Designing a minibinder against a VWFA domain-containing protein

How can one small protein satisfy acidic side chains, basic side chains, an aromatic ring and exposed backbone all at once? That is the problem at this site on a VWFA domain-containing protein, where helices bearing both charged and nonpolar residues lie beside a loop with a tryptophan between two arginines. All structures and binding outcomes here are computed predictions, not measurements.

Target sequence: MPNPNRRHITVILDRSGSMDRIKDDAEGGLKAFLAAQHGHPAETLISLYQFDHRYDVVYEYRPLTDLPDFTLLPAGKTALLDAIGTTLTRMQDHLEAMPDGERPSEIIVVILTDGHENASTRWRSRTAIRHLIEEQTRHGWTFHYLDATPDAFTNAAHLGIRPDTTLRFSTDRTAEALARLGRVTSHGEQGFTDDDRDATSH

Starting binder sequence: GPFAEVDILGLRVVFFVDDEPDPRGLRFAELLFYKPGGRIFERNVDVESDTPAEIRAELVERARPIAREIQEQLAAERAQ

The binder has 80 residues, and every residue numbered above 80 here belongs to the target. At the start, the binder's strands present Val14, Phe16 and Tyr34 to target His131, while Lys35 and Arg39 face the acidic patch of Asp93 and Glu96. Binder Phe28, Glu30, Leu32, Glu42 and Asn44 meet the target loop from Arg122 to Ser125. Each mutation is made on the best design so far and compared with it.

What does Glu48Ser do in a binder loop? It is expected to help, and it is carried forward. Neither the glutamate nor the smaller, neutral serine keeps a lasting contact with the target, so the contacts do not explain the gain.

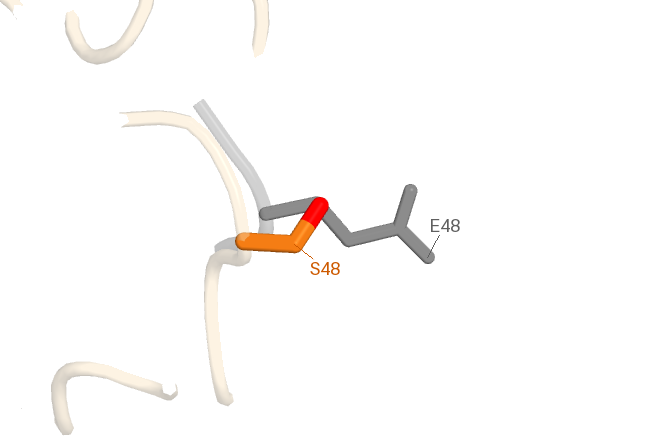
Glu48Ser, with the old side chain gray and the new one orange; target residues, blue in close-ups, are too distant to appear here. The close-ups each come from a single predicted structure, whose polar contacts are dashed; a bond that most other predictions lack is treated as absent in the text.

How does Phe28His fare on the binder's third strand? Predicted binding stays about the same, and Phe28 is kept. Either ring rests against target Arg124, which suggests that histidine can fill the same role, although binder Glu30 loses touch with Ala128.

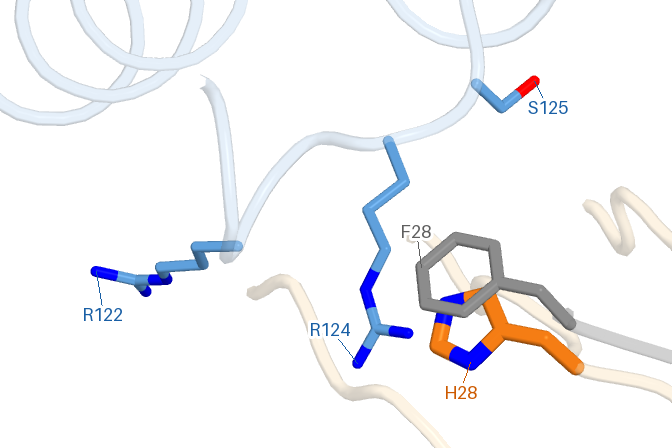
Phe28His with target Arg122, Arg124 and Ser125.

What follows from Arg39Tyr on the fourth strand? This design is predicted to bind far more weakly and is set aside. Arginine lies against target Asp93 and Glu96 and forms a salt bridge with Asp93, which a neutral tyrosine cannot do. The variant cannot be placed reliably, so blaming the lost charge is an inference.

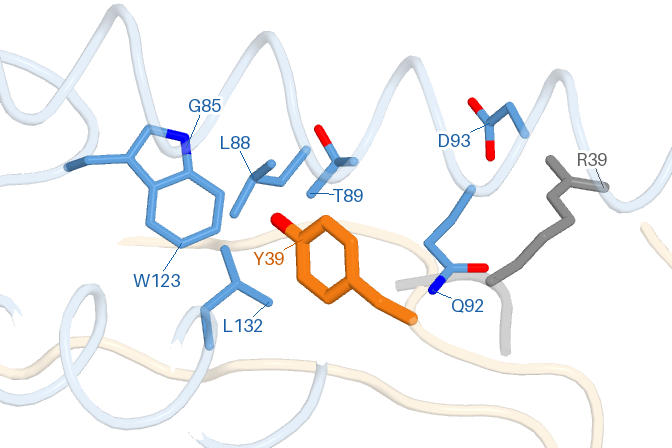
Arg39Tyr laid onto the earlier design's pose, near target Thr89, Gln92, Asp93 and Trp123.

What about Phe16Leu on the second strand? The modelled interaction gets much weaker, so Phe16 stays. Leucine still meets target Thr127 and Ala128 but no longer reaches His131, suggesting that the ring's reach matters. Elsewhere, binder Arg12 loses its salt bridge to Glu135, and new contacts, including a backbone hydrogen bond from Gly38 to Gln136, apparently fail to compensate.

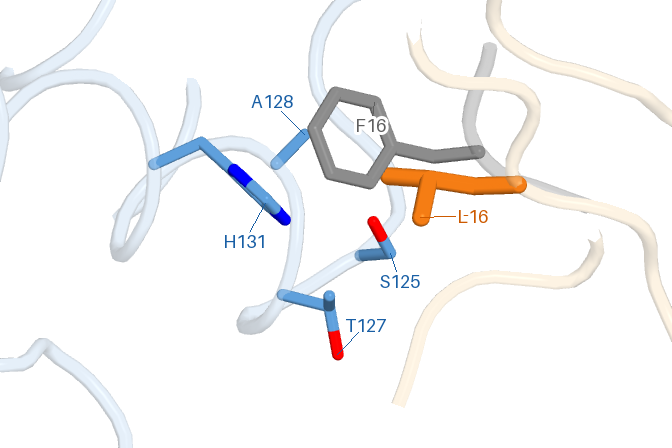
Phe16Leu with target Thr127, Ala128 and His131.

How does the third strand take Glu30Tyr? The mutation is expected to reduce affinity and is dropped. Glutamate hydrogen-bonds to the backbone of target Arg124 and Ser125, whereas tyrosine only leans on those residues. Binder Asn44 also loses its hydrogen bond to the Arg122 backbone, so the bulky ring probably disturbs the polar fit along this loop.

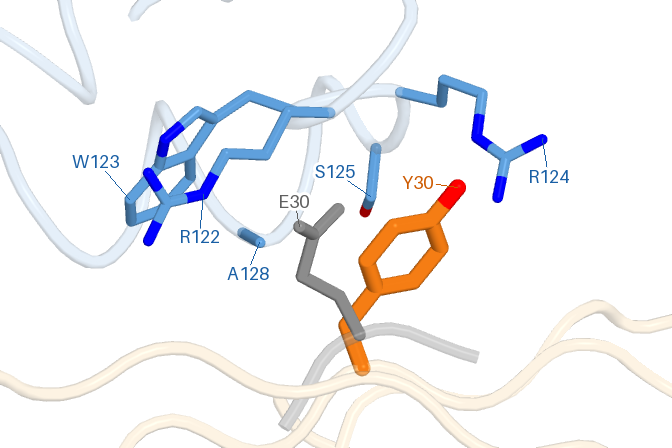
Glu30Tyr with target Trp123, Arg124, Ser125 and Ala128.

What is the effect of Glu5Ser on the first strand? It is expected to hurt, and Glu5 is retained. Neither residue contacts the target consistently, so the interface offers no direct explanation.

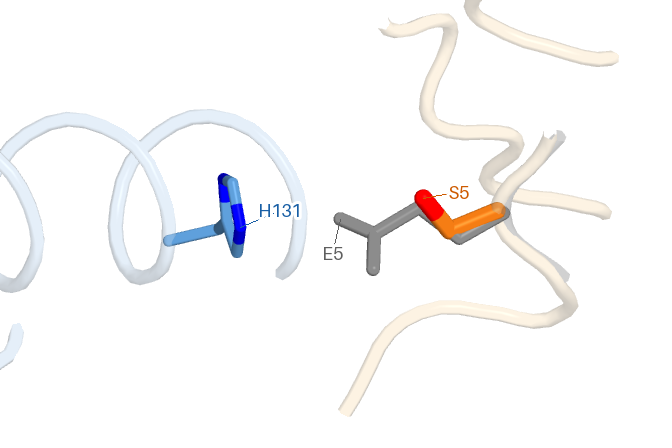
Glu5Ser with target His131.

What happens with Gly37Ala in a binder loop? It is predicted to be harmless but brings no gain, so it is not adopted. Glycine only grazes target Gln92 and Glu96, and alanine just brushes Glu96. Binder Tyr34 picks up a contact with Glu135, to no evident benefit.

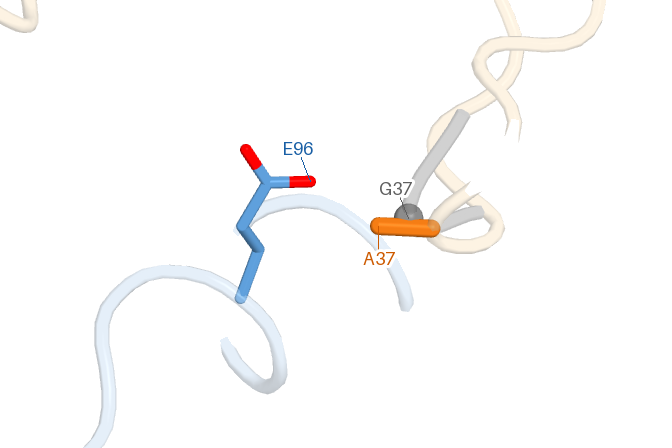
Gly37Ala with target Glu96.

Where does Glu42Gln on the fourth strand lead? This design is predicted to bind more tightly and becomes the best design so far. A salt bridge with target Arg122 gives way to a hydrogen bond with that residue's backbone, while packing against Trp123 persists. An amide can donate a hydrogen bond as a carboxylate cannot, which may explain the gain. New contacts elsewhere, including binder Pro2 against His131, may contribute.

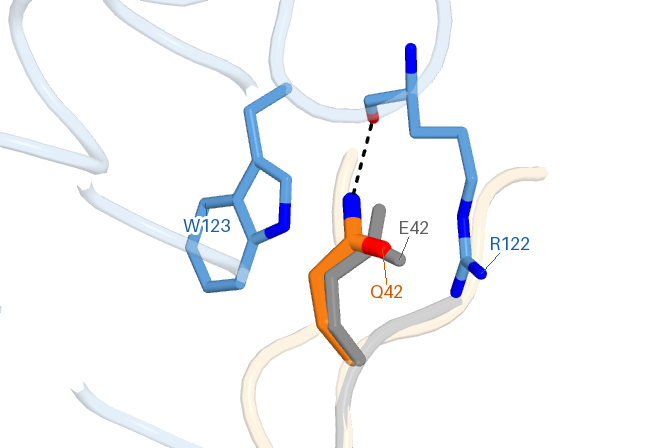
Glu42Gln with target Arg122 and Trp123.

With Gln42 in place, what does Arg39Tyr do? It is expected to reduce affinity sharply, and Arg39 stays. Tyrosine leaves the acidic patch, hydrogen-bonds to target Thr89 and settles against Trp123 and Leu132, while binder Ile40 loses Thr89. These new contacts seem a poor trade for the Asp93 salt bridge.

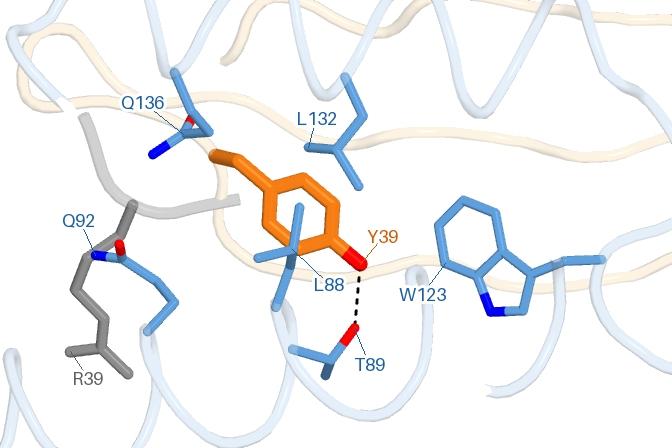
Arg39Tyr with the old binder laid onto the new pose, near target Thr89, Trp123 and Leu132.

How does Ser49Ala in a binder loop compare? The modelled interaction is essentially unchanged, and Ser49 remains. The position has no stable contact with the target, with or without its hydroxyl group.

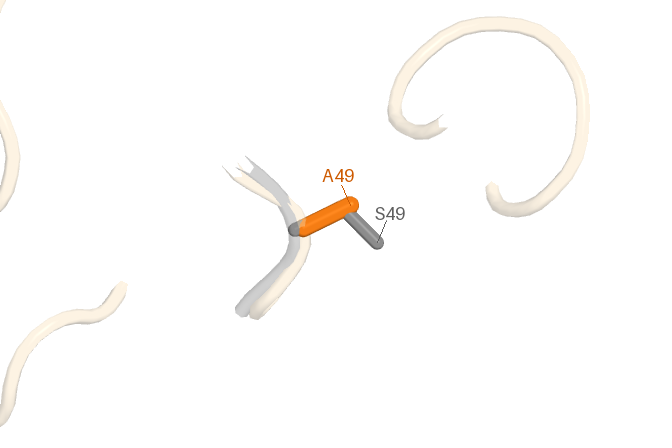
Ser49Ala, with no target residue near enough to draw.

What comes of Glu30Gln? Expected affinity holds about level, so Glu30 is kept. Glutamine preserves the hydrogen bonds to the backbone of target Arg124 and Ser125, while some packing shifts from Arg124 to Ala128. Taken with the tyrosine result, this suggests that those bonds matter more than the negative charge.

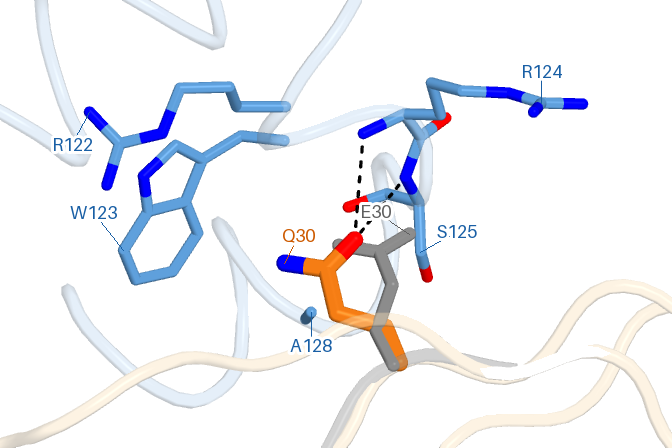
Glu30Gln with target Trp123, Arg124, Ser125 and Ala128.

What does Gln42Ala do? It is predicted to be very harmful and is discarded. A methyl group cannot reproduce glutamine's hydrogen bond to the target Arg122 backbone and offers Trp123 little surface. That is a plausible cause, though no dependable bound structure emerges to check it.

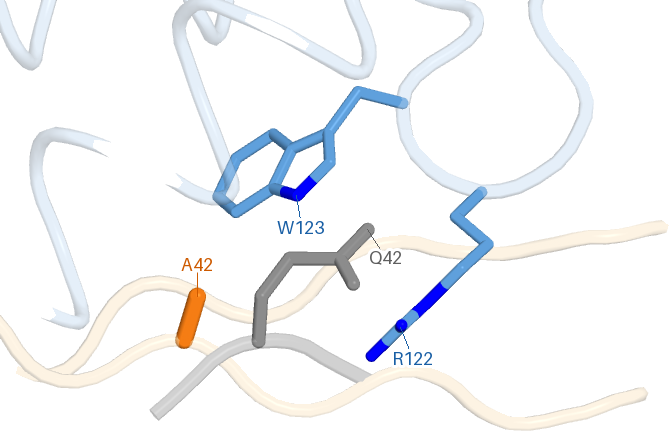
Gln42Ala with target Arg122 and Trp123.

How does Leu32Gly on the third strand turn out? Much weaker binding is predicted, so leucine stays. Leu32 sits against target Trp123, and glycine removes that nonpolar side chain while making the strand more flexible. Either effect could be responsible, since the variant's placement is uncertain.

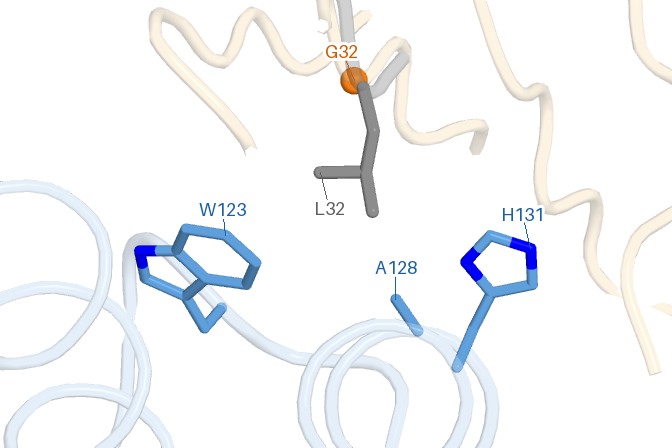
Leu32Gly laid onto the earlier design's pose, near target Trp123, Ala128 and His131.

What does Phe28His do in the design carrying Gln42? Here it is expected to enhance affinity, and it joins the best design so far. Histidine keeps the ring contact with target Arg124 and adds a hydrogen bond to it. That bond was absent when the same mutation made no difference earlier, so the benefit may depend on the surrounding interface allowing it to form.

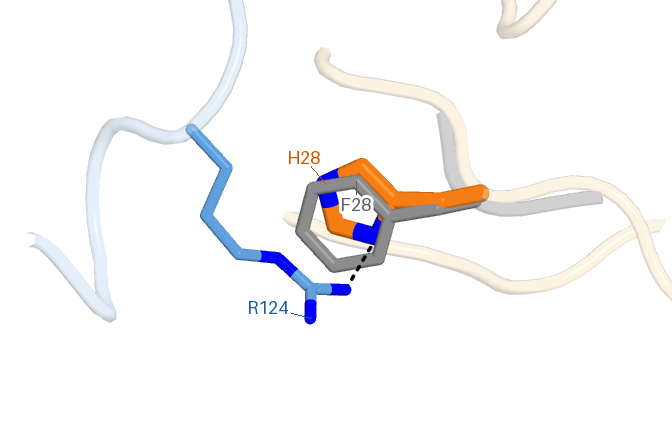
Phe28His with target Arg124.

What is the result of Leu32Lys? The modelled interaction becomes far weaker, and the mutation is rejected. Lysine would bring a charge to the nonpolar contact with target Trp123, in a loop already bearing arginines. That mismatch is a likely reason, but there is no trustworthy pose to confirm it.

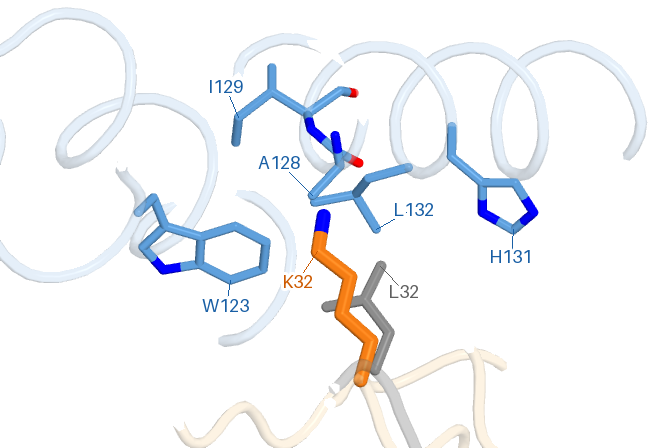
Leu32Lys laid onto the earlier design's pose, near target Trp123, Ala128, His131 and Leu132.

How does Gln42Pro fare? It is expected to hurt, so Gln42 remains. In the best design so far, glutamine hydrogen-bonds with target Arg122 through both its side chain and its backbone. Proline, lacking a polar side chain and a backbone NH, loses those bonds. It does keep Trp123 and reach Thr89, which may be why it costs less than alanine did.

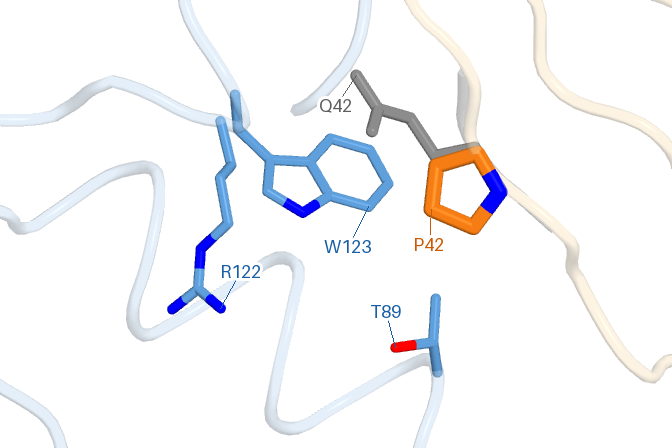
Gln42Pro with target Thr89, Arg122 and Trp123.

What happens with Leu32Phe? A large loss of affinity is predicted, and Leu32 is kept. The ring touches target Ala128 and Leu132 as well as Trp123, but binder Tyr34 loses its hydrogen bond and packing with His131, and Glu30 no longer lies against Arg124. The larger residue appears to gain contacts at its neighbors' expense.

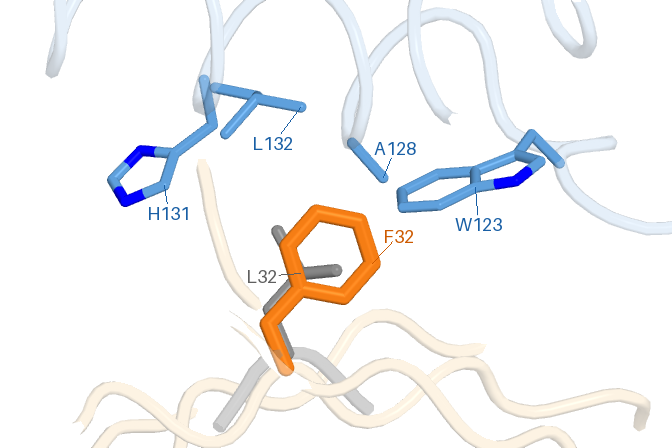
Leu32Phe with target Trp123, Ala128, His131 and Leu132.

With both His28 and Gln42 present, what does Arg39Tyr do? The design is predicted to bind much more weakly and is not kept. Tyrosine again trades the Asp93 salt bridge for contacts with target Thr89, Trp123 and Leu132. Binder Ile40 loses both Thr89 and Leu132, suggesting that the ring also competes for a surface already covered.

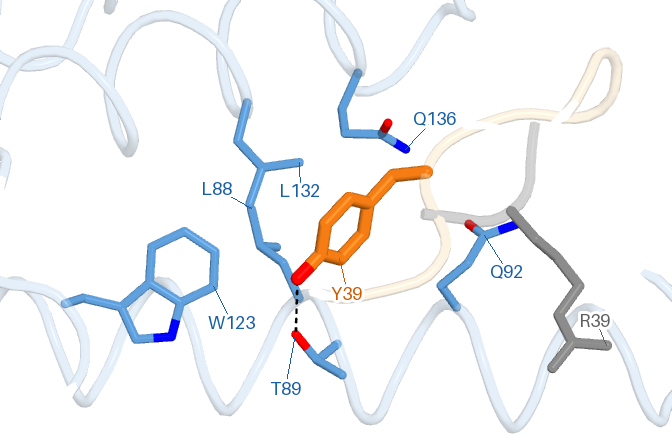
Arg39Tyr with the old binder laid onto the new pose, near target Thr89, Gln92, Trp123 and Leu132.

The best design overall combines Glu48Ser, Glu42Gln and Phe28His. It is predicted to bind far more tightly than the starting binder, and its interface is modelled with confidence.

Final binder sequence: GPFAEVDILGLRVVFFVDDEPDPRGLRHAELLFYKPGGRIFQRNVDVSSDTPAEIRAELVERARPIAREIQEQLAAERAQ

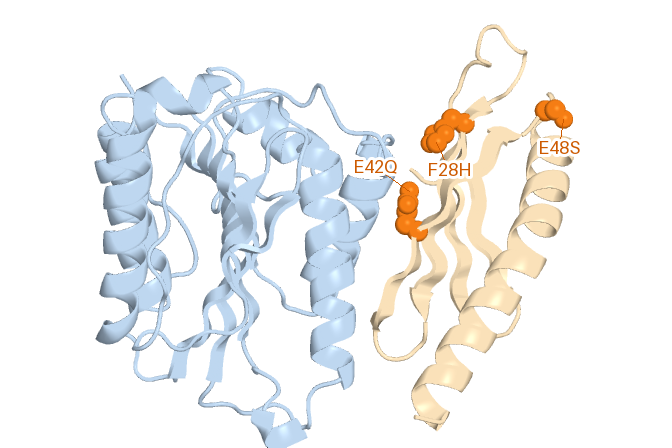
The final complex, with the target pale blue, the binder pale orange and the side chains that differ from the start as orange spheres.

Along the target's loop, the predictions favor hydrogen-bonding side chains on the binder: glutamine at 42 for Arg122, histidine at 28 where it can bond to Arg124, and glutamate or glutamine at 30 for the backbone of Arg124 and Ser125. Target Trp123 is best served by a medium-sized nonpolar leucine at 32. On the helices, they favor phenylalanine at 16 to reach His131 and a positively charged arginine at 39 to pair with Asp93. Binder Tyr34, Ile40 and the salt bridges of Arg12 and Lys35 also support the modelled interface, though none was mutated.

The predictions disfavor tyrosine at 30 or 39, leucine at 16, alanine or proline at 42, and glycine, lysine or phenylalanine at 32. They also prefer Glu5 and Ser48, for reasons the contacts leave open. Across the site, they favor preserving well-matched interactions over adding bulk that displaces them.